User: What chemical problem does this site on antibiotic biosynthesis monooxygenase pose for a minibinder?

The target sequence: MITVSNRIPVHPDHSEAFEKRFQERLGLVDKMDGFIAYRLLRPTKEDQPYVVLTFWESEEKFRAWTSSDEFREQHKKERTLGPEAFTGPVQLEVHEIAQESGATLS

The starting binder, 78 residues long: SLKEELIKFLKSEGERVGKALMKDGNSKEAKEAFEEFIEILEEVLKEAKDDKELKRVASNVLNTLYMTYDLVGEDDNQ

Predicted complex (target, then binder):
Amino acid sequence: MITVSNRIPVHPDHSEAFEKRFQERLGLVDKMDGFIAYRLLRPTKEDQPYVVLTFWESEEKFRAWTSSDEFREQHKKERTLGPEAFTGPVQLEVHEIAQESGATLS
Amino acid sequence: SLKEELIKFLKSEGERVGKALMKDGNSKEAKEAFEEFIEILEEVLKEAKDDKELKRVASNVLNTLYMTYDLVGEDDNQ
């Protein structure tokens, strides 16, 4: 199981508009083989980004999504905020879950 | 090696295109640069076969560019 984090630095003045964009999810990624879960993480400090966090069964399943027609189709249908809403570039991080404990968060 | 040079190119070109999108994602130049480079990335993914490092780099760049493009462009709803 892996996590994929798209780290998105958003101007505080645009936070509500940004979250509204992600309030409605396209059903394309949710239907992909190997997709587990999605979370939108709001920064708790001014210098931290939003994180679009997804959980996948494997790196191979995530990579298959990025190469799919469904991936391209989802991006064609999303609304945008313009460059003024952001304070820096999108950055991608991928992690393996090495340890876990506690209750299921679903 | 040629693989190391390809990886270096994918990363640096990804940064250049990403910066162009962030500057003016609706310009003809930024959109054309994005579309042209996406085609290159997709071809690299197609040709990478069992090369996990090359796939990972190309997939990462592809993901960040699509996310950037979707976030900084204006939609058609005028």

Advisor: The site mixes aromatic and aliphatic side chains with charged residues and exposed backbone. A binder has to cover the greasy surface while leaving polar groups with either a partner or access to water. Every structure and binding verdict here is a prediction from a modelled interface, with nothing measured.

User: If we introduce N63Q in the binder's third helix, should we expect improvement?

Advisor: No, expect no meaningful change. N63 rests on target L92, while the longer glutamine lies against target F62, T66 and F71, apparently an even trade. The starting design remains the template, the best design so far, on which each round builds.

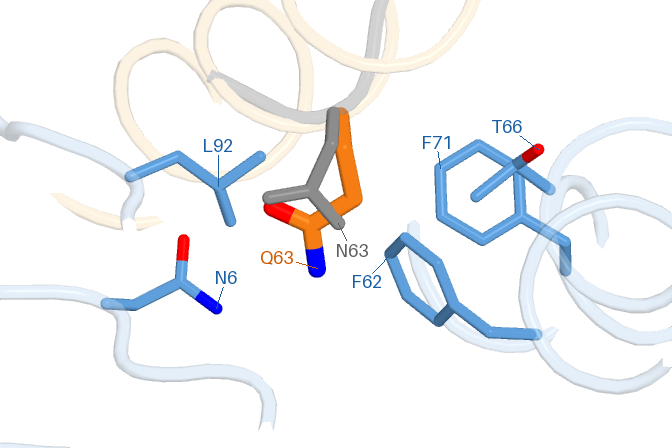
Binder substitution N63Q is shown with the old side chain gray, the new one orange, and target N6, F62, T66, F71 and L92 blue. In every panel, a dashed line is a polar contact in that particular model; the text counts only contacts that most of the models share.

User: Does the binder bind better with E42F, in helix 2?

Advisor: Yes, predicted binding is better. E42 forms a salt bridge with target R72, whereas phenylalanine packs against both target F71 and R72. Binder E39 takes over the salt bridge, so the ring seems to add packing without sacrificing charge pairing. Binder L45 also meets target S67, and binder K52 pairs with target E60. E42F enters the template.

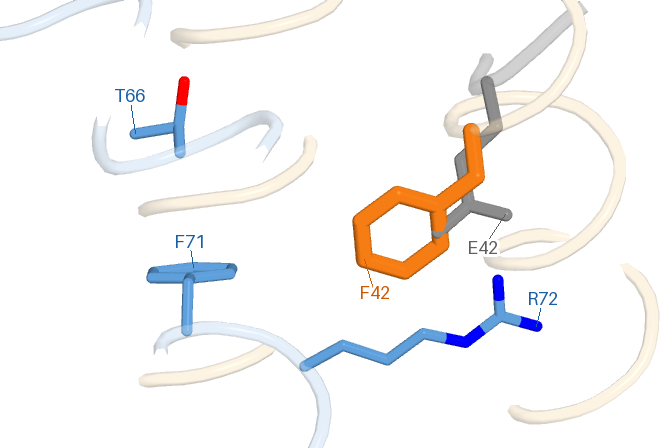
Binder substitution E42F is shown with target T66, F71 and R72.

User: Would G25D, S59Y and E74Y together hurt binding?

Advisor: Yes, they are predicted to hurt badly. In helix 3, S59 hydrogen-bonds to target R63 and T66; tyrosine keeps only the packing on R63. The other two substitutions sit in loops with little or no target contact, and binder F42 loses target F71. The missing hydrogen bonds are a plausible cause, though this round cannot isolate it.

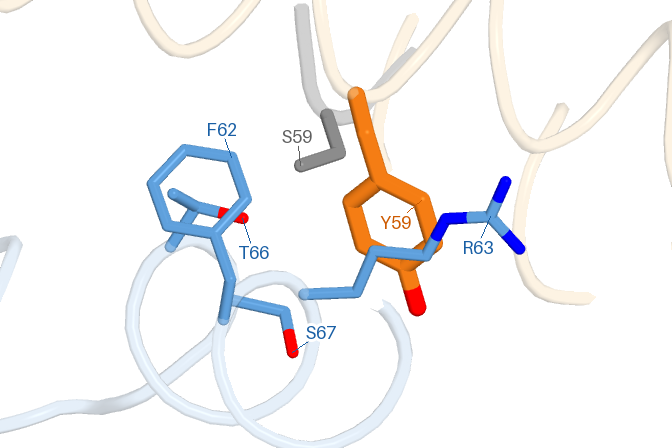
Binder substitution S59Y is shown with target F62, R63, T66 and S67.

User: Is E74D an improvement over the template?

Advisor: No, it is predicted to be on par. Either acid at this loop position only grazes target R79, so shortening it probably matters little. The salt bridge from binder K52 to target E60 disappears without evident cost. The template keeps E74.

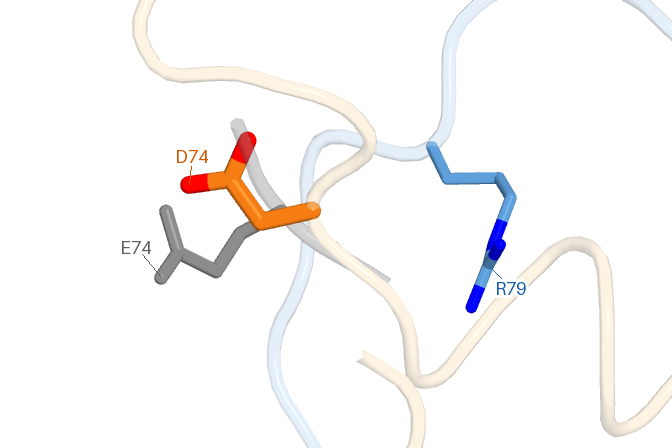
Binder substitution E74D is shown with target R79.

User: Is binding worse or better with F42T, D70F and L71V?

Advisor: Worse, by prediction. T42 loses target F71 and scarcely reaches R72. In helix 3, binder L71 nestles among target I8, F18, F22 and F86 and makes a backbone hydrogen bond with L81; valine retains only F86. D70F trades a salt bridge with target R25 for packing on R21, F22 and H75 and a backbone hydrogen bond to R21. The two smaller side chains may give up more than the new ring supplies.

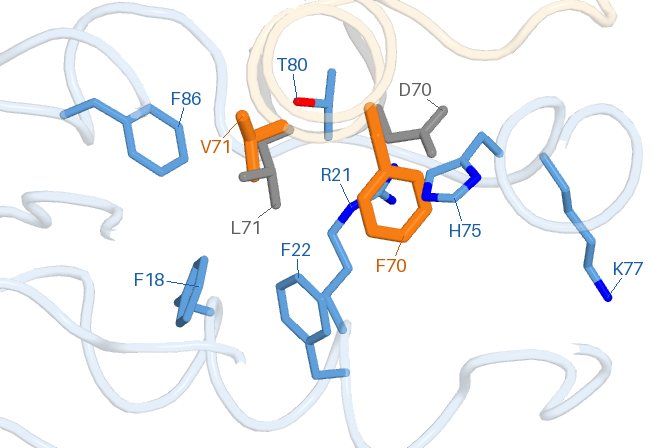
Binder substitutions L71V and D70F are shown with target F18, R21, F22, H75 and F86.

User: How does S59L alter the interaction?

Advisor: The predicted interaction is greatly diminished. Leucine cannot make serine's side-chain hydrogen bonds to target R63 and T66, and may be too bulky here. That is an inference, since this variant has no reliably modelled placement from which to read contacts.

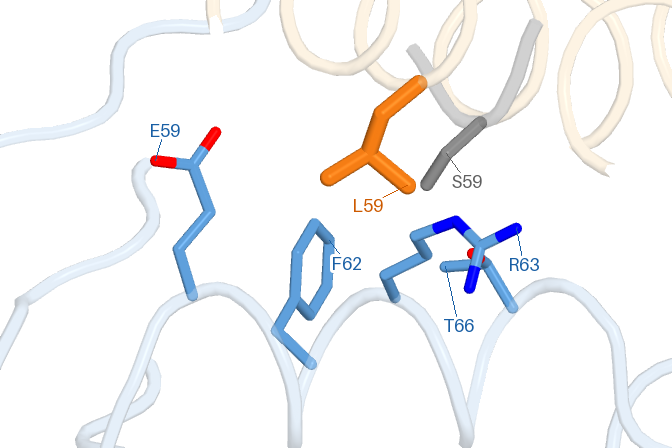
Binder substitution S59L is shown with target E59, F62, R63 and T66.

User: If we introduce G18Q, K49G and N63V, should we expect improvement?

Advisor: Yes, improvement is expected. In helix 1, G18 has no lasting contact, but glutamine hydrogen-bonds to the backbone of target V90. V63 gives up the hydrogen bond that N63 makes to target N6 in this template, keeps L92 and adds T66 and F71, which may suit a compact nonpolar group. Binder loop position 49 has no stable contact either way. All three enter the template, with the credit unresolved.

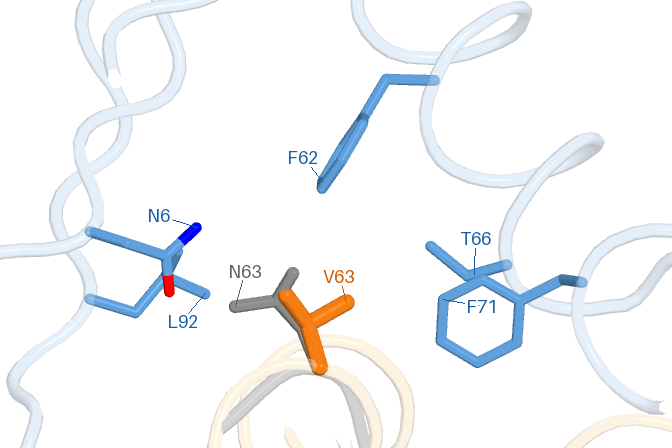
Binder substitution N63V is shown with target N6, F62, T66, F71 and L92.

User: Does the binder bind better with G73A?

Advisor: No, predicted binding is about the same. This loop glycine makes a backbone hydrogen bond to target T80, which alanine merely brushes. A new backbone bond between binder L71 and target G82 may compensate. G73 stays.

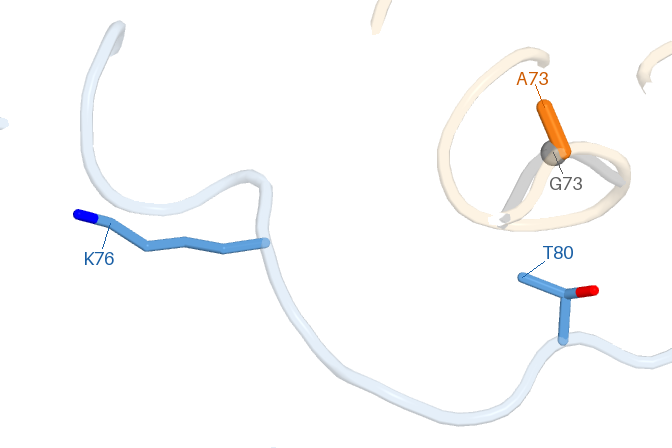
Binder substitution G73A is shown with target K76 and T80.

User: Would Y66K, in helix 3, hurt how the binder sticks?

Advisor: No, it is actually predicted to help. Tyrosine lies against target F71; lysine preserves that packing and adds a hydrogen bond to the same residue's backbone. Its hydrocarbon stem probably stands in for the ring while its amine reaches the carbonyl. Y66K joins the template.

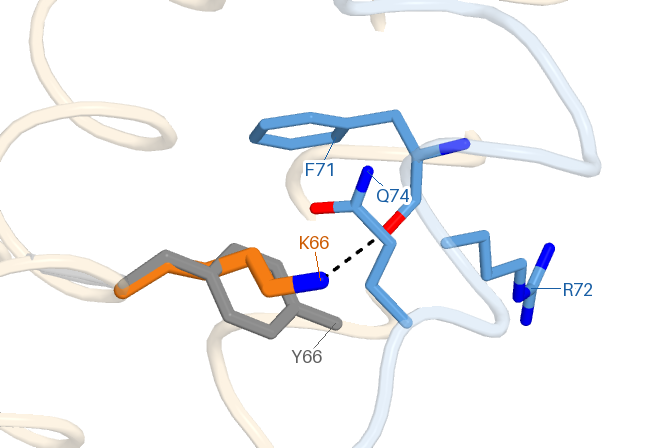
Binder substitution Y66K is shown with target F71, R72 and Q74.

User: Is N60F, on the same helix, an improvement over the template?

Advisor: No, it is predicted to be a large step backward. N60 hydrogen-bonds to target R63 and touches L92. Phenylalanine covers target L92 and V94 but loses that bond. Binder S59 also loses its bond to R63, and binder R56 and T64 lose packing. The ring seems to disrupt a polar network worth more than the added nonpolar contact.

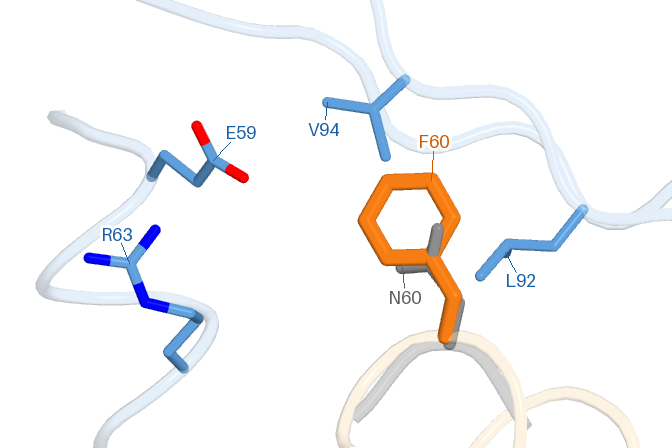
Binder substitution N60F is shown with target E59, R63, L92 and V94.

User: Is binding worse or better with D75E?

Advisor: Neither; predicted binding is essentially unchanged. Both acids at this loop position only skim target K76, K77 and E78, so the extra length finds no firm partner. D75 stays.

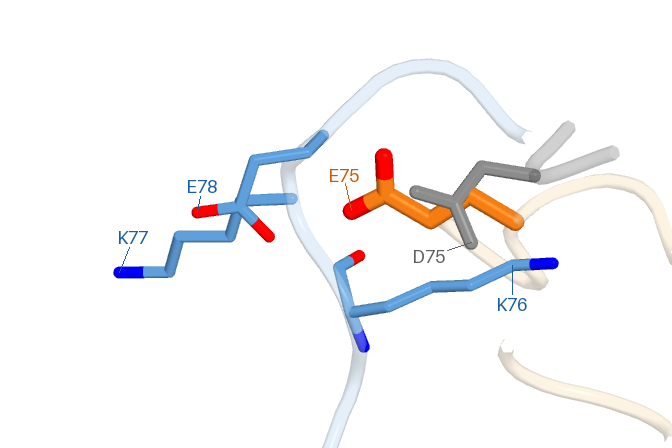
Binder substitution D75E is shown with target K76, K77 and E78.

User: How do F42E, Y69W and G73Q alter the interaction?

Advisor: The predicted interaction is sharply diminished. E42 loses the ring's packing on target F71 and hardly contacts R72. In helix 3, Y69 leans on target K76, while tryptophan finds no steady partner. Q73 keeps the backbone bond to target T80, but binder K66 loses its bond to target F71. Lost packing probably contributes, though the blame cannot be divided.

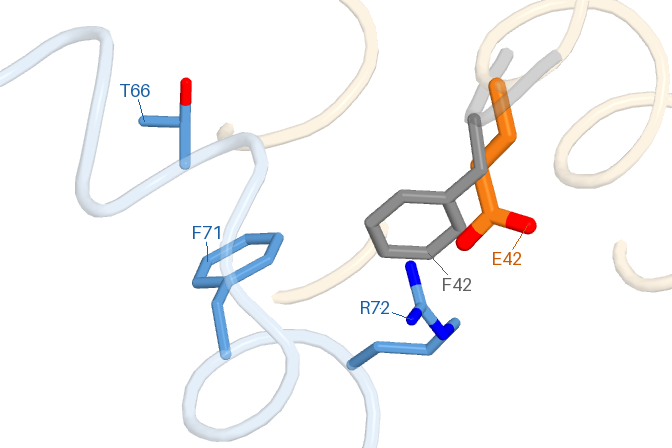
Binder substitution F42E is shown with target T66, F71 and R72.

User: If we introduce R56L in helix 3, should we expect improvement?

Advisor: No, expect a steep decline. Arginine forms a salt bridge with target E59 and packs along both E59 and R63. Leucine scarcely reaches either, and binder F42 loses target F71. The position appears to need arginine's reach and charged tip.

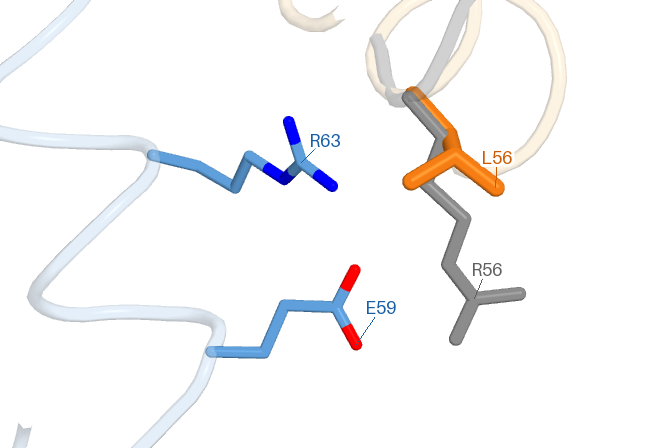
Binder substitution R56L is shown with target E59 and R63.

User: Does the binder bind better with F42D?

Advisor: No, predicted binding is worse. Aspartate forms a salt bridge with target R72 but gives up the packing on F71 and R72, and binder K66 loses its hydrogen bond to the target backbone. Charge pairing here seems a poor replacement for a broad ring.

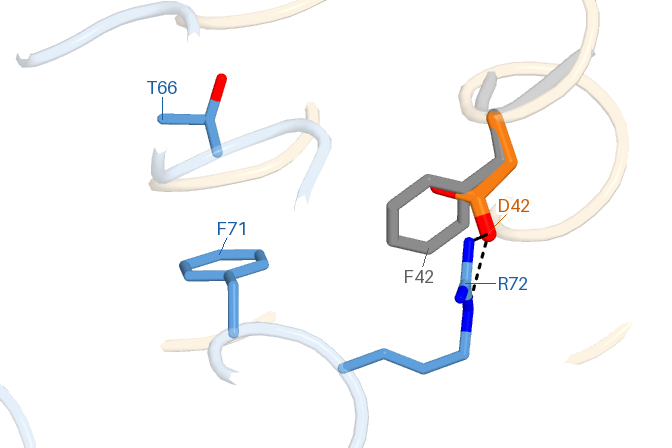
Binder substitution F42D is shown with target T66, F71 and R72.

User: Would T64D, L71K and E74F hurt binding?

Advisor: Yes, a large loss is predicted. In helix 3, T64D swaps packing on target V90 for a hydrogen bond to the backbone of L92. Binder K71 keeps most of leucine's contacts but loses target F22 and brings a charge among nonpolar residues. Binder F74 gains contact with target G82. Burying lysine is a likely cost, although it is not tested alone.

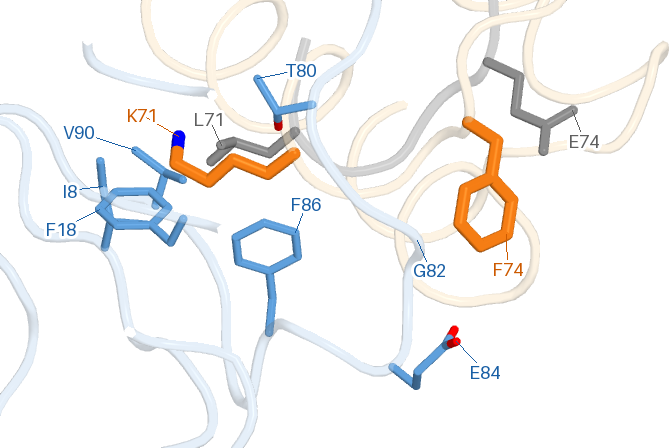
Binder substitutions L71K and E74F are shown with target I8, F18, G82 and F86.

User: Is the variant with Q18I, R56K and L71F an improvement?

Advisor: No, it is predicted to fall far behind. I18 loses glutamine's packing on target P89 and its bond to the V90 backbone. K56 stays positive yet loses the salt bridge with target E59. Phenylalanine at binder position 71 keeps target F18, F22 and F86 and adds R21, but loses I8 and the backbone bond with L81. Any of these losses could matter.

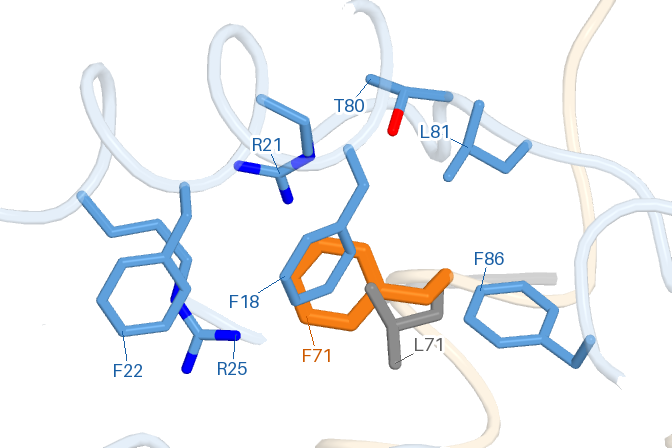
Binder substitution L71F is shown with target F18, R21, F22, L81 and F86.

User: Is binding worse or better with Y69D?

Advisor: Neither; the prediction is about level. Tyrosine packs against target K76, while aspartate holds it through a salt bridge and a backbone hydrogen bond. The two ways of engaging lysine appear comparable, and the template keeps Y69.

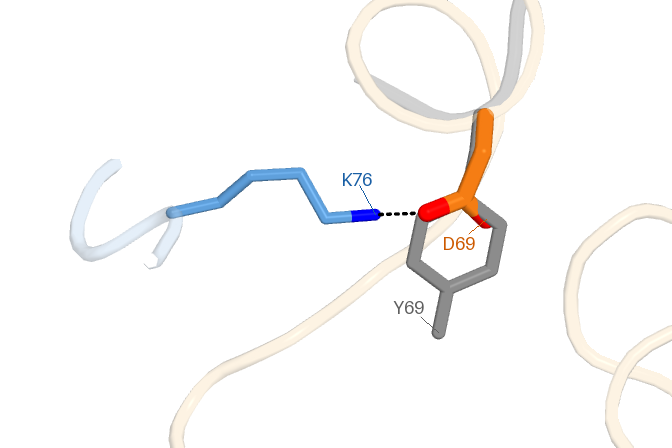
Binder substitution Y69D is shown with target K76.

User: How do F42M, V72I and N77D alter the interaction?

Advisor: The predicted interaction is diminished. M42 touches target S67 instead of F71 and R72. At the end of helix 3, I72 keeps target P83 and F86, loses G82 and gains a backbone bond to T80. In the binder's loop, N77 has no stable contact and D77 only grazes target K77. Losing the ring fits earlier rounds as an explanation, but is not isolated here.

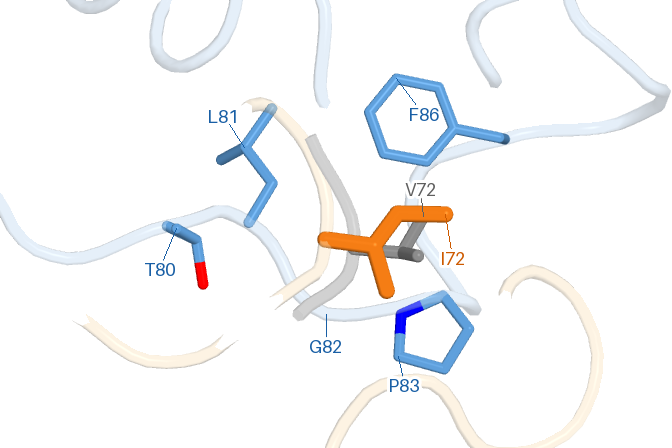
Binder substitution V72I is shown with target T80, G82, P83 and F86.

User: Which design comes out best overall?

Advisor: The template carrying G18Q, E42F, K49G, N63V and Y66K. It is predicted to bind far better than the start, and its interface is modelled with confidence.

Its sequence: SLKEELIKFLKSEGERVQKALMKDGNSKEAKEAFEEFIEILFEVLKEAGDDKELKRVASNVLVTLKMTYDLVGEDDNQ

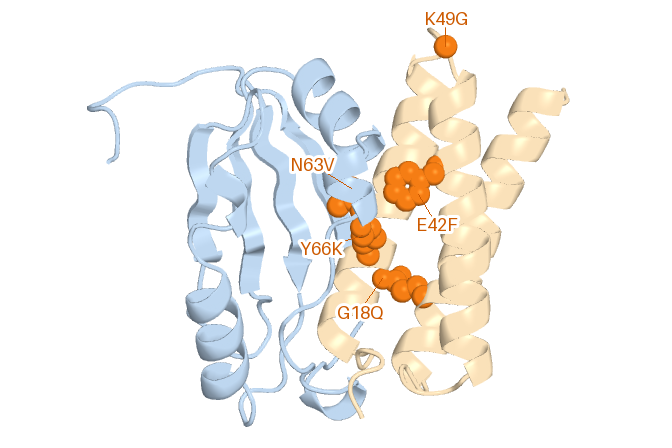
The final complex is shown with the target pale blue, the binder pale orange, and side chains that differ from the start as orange spheres.

User: What does this target want from a binder?

Advisor: The predictions favor an interface carried by helix 3, with one polar end and one nonpolar end. At the polar end, binder R56 pairs with target E59, while small S59 and N60 hydrogen-bond to target R63. Hydrophobic replacements at any of these three are best avoided. At the other end, binder M67, L71 and V72 cover the patch around target I8, F18, F22 and F86. Leucine looks best suited to position 71, though smaller, charged and aromatic alternatives appear only alongside other substitutions.

Around target F71, the predictions favor phenylalanine over an acid at binder position 42, and a lysine at 66 that both packs and bonds to backbone. Compact V63 and Q18, which reaches the backbone of target V90, are favored as part of a group. Binder position 69 accepts tyrosine or aspartate against target K76, and conservative substitutions at binder loop positions 73 to 75 offer no meaningful predicted gain.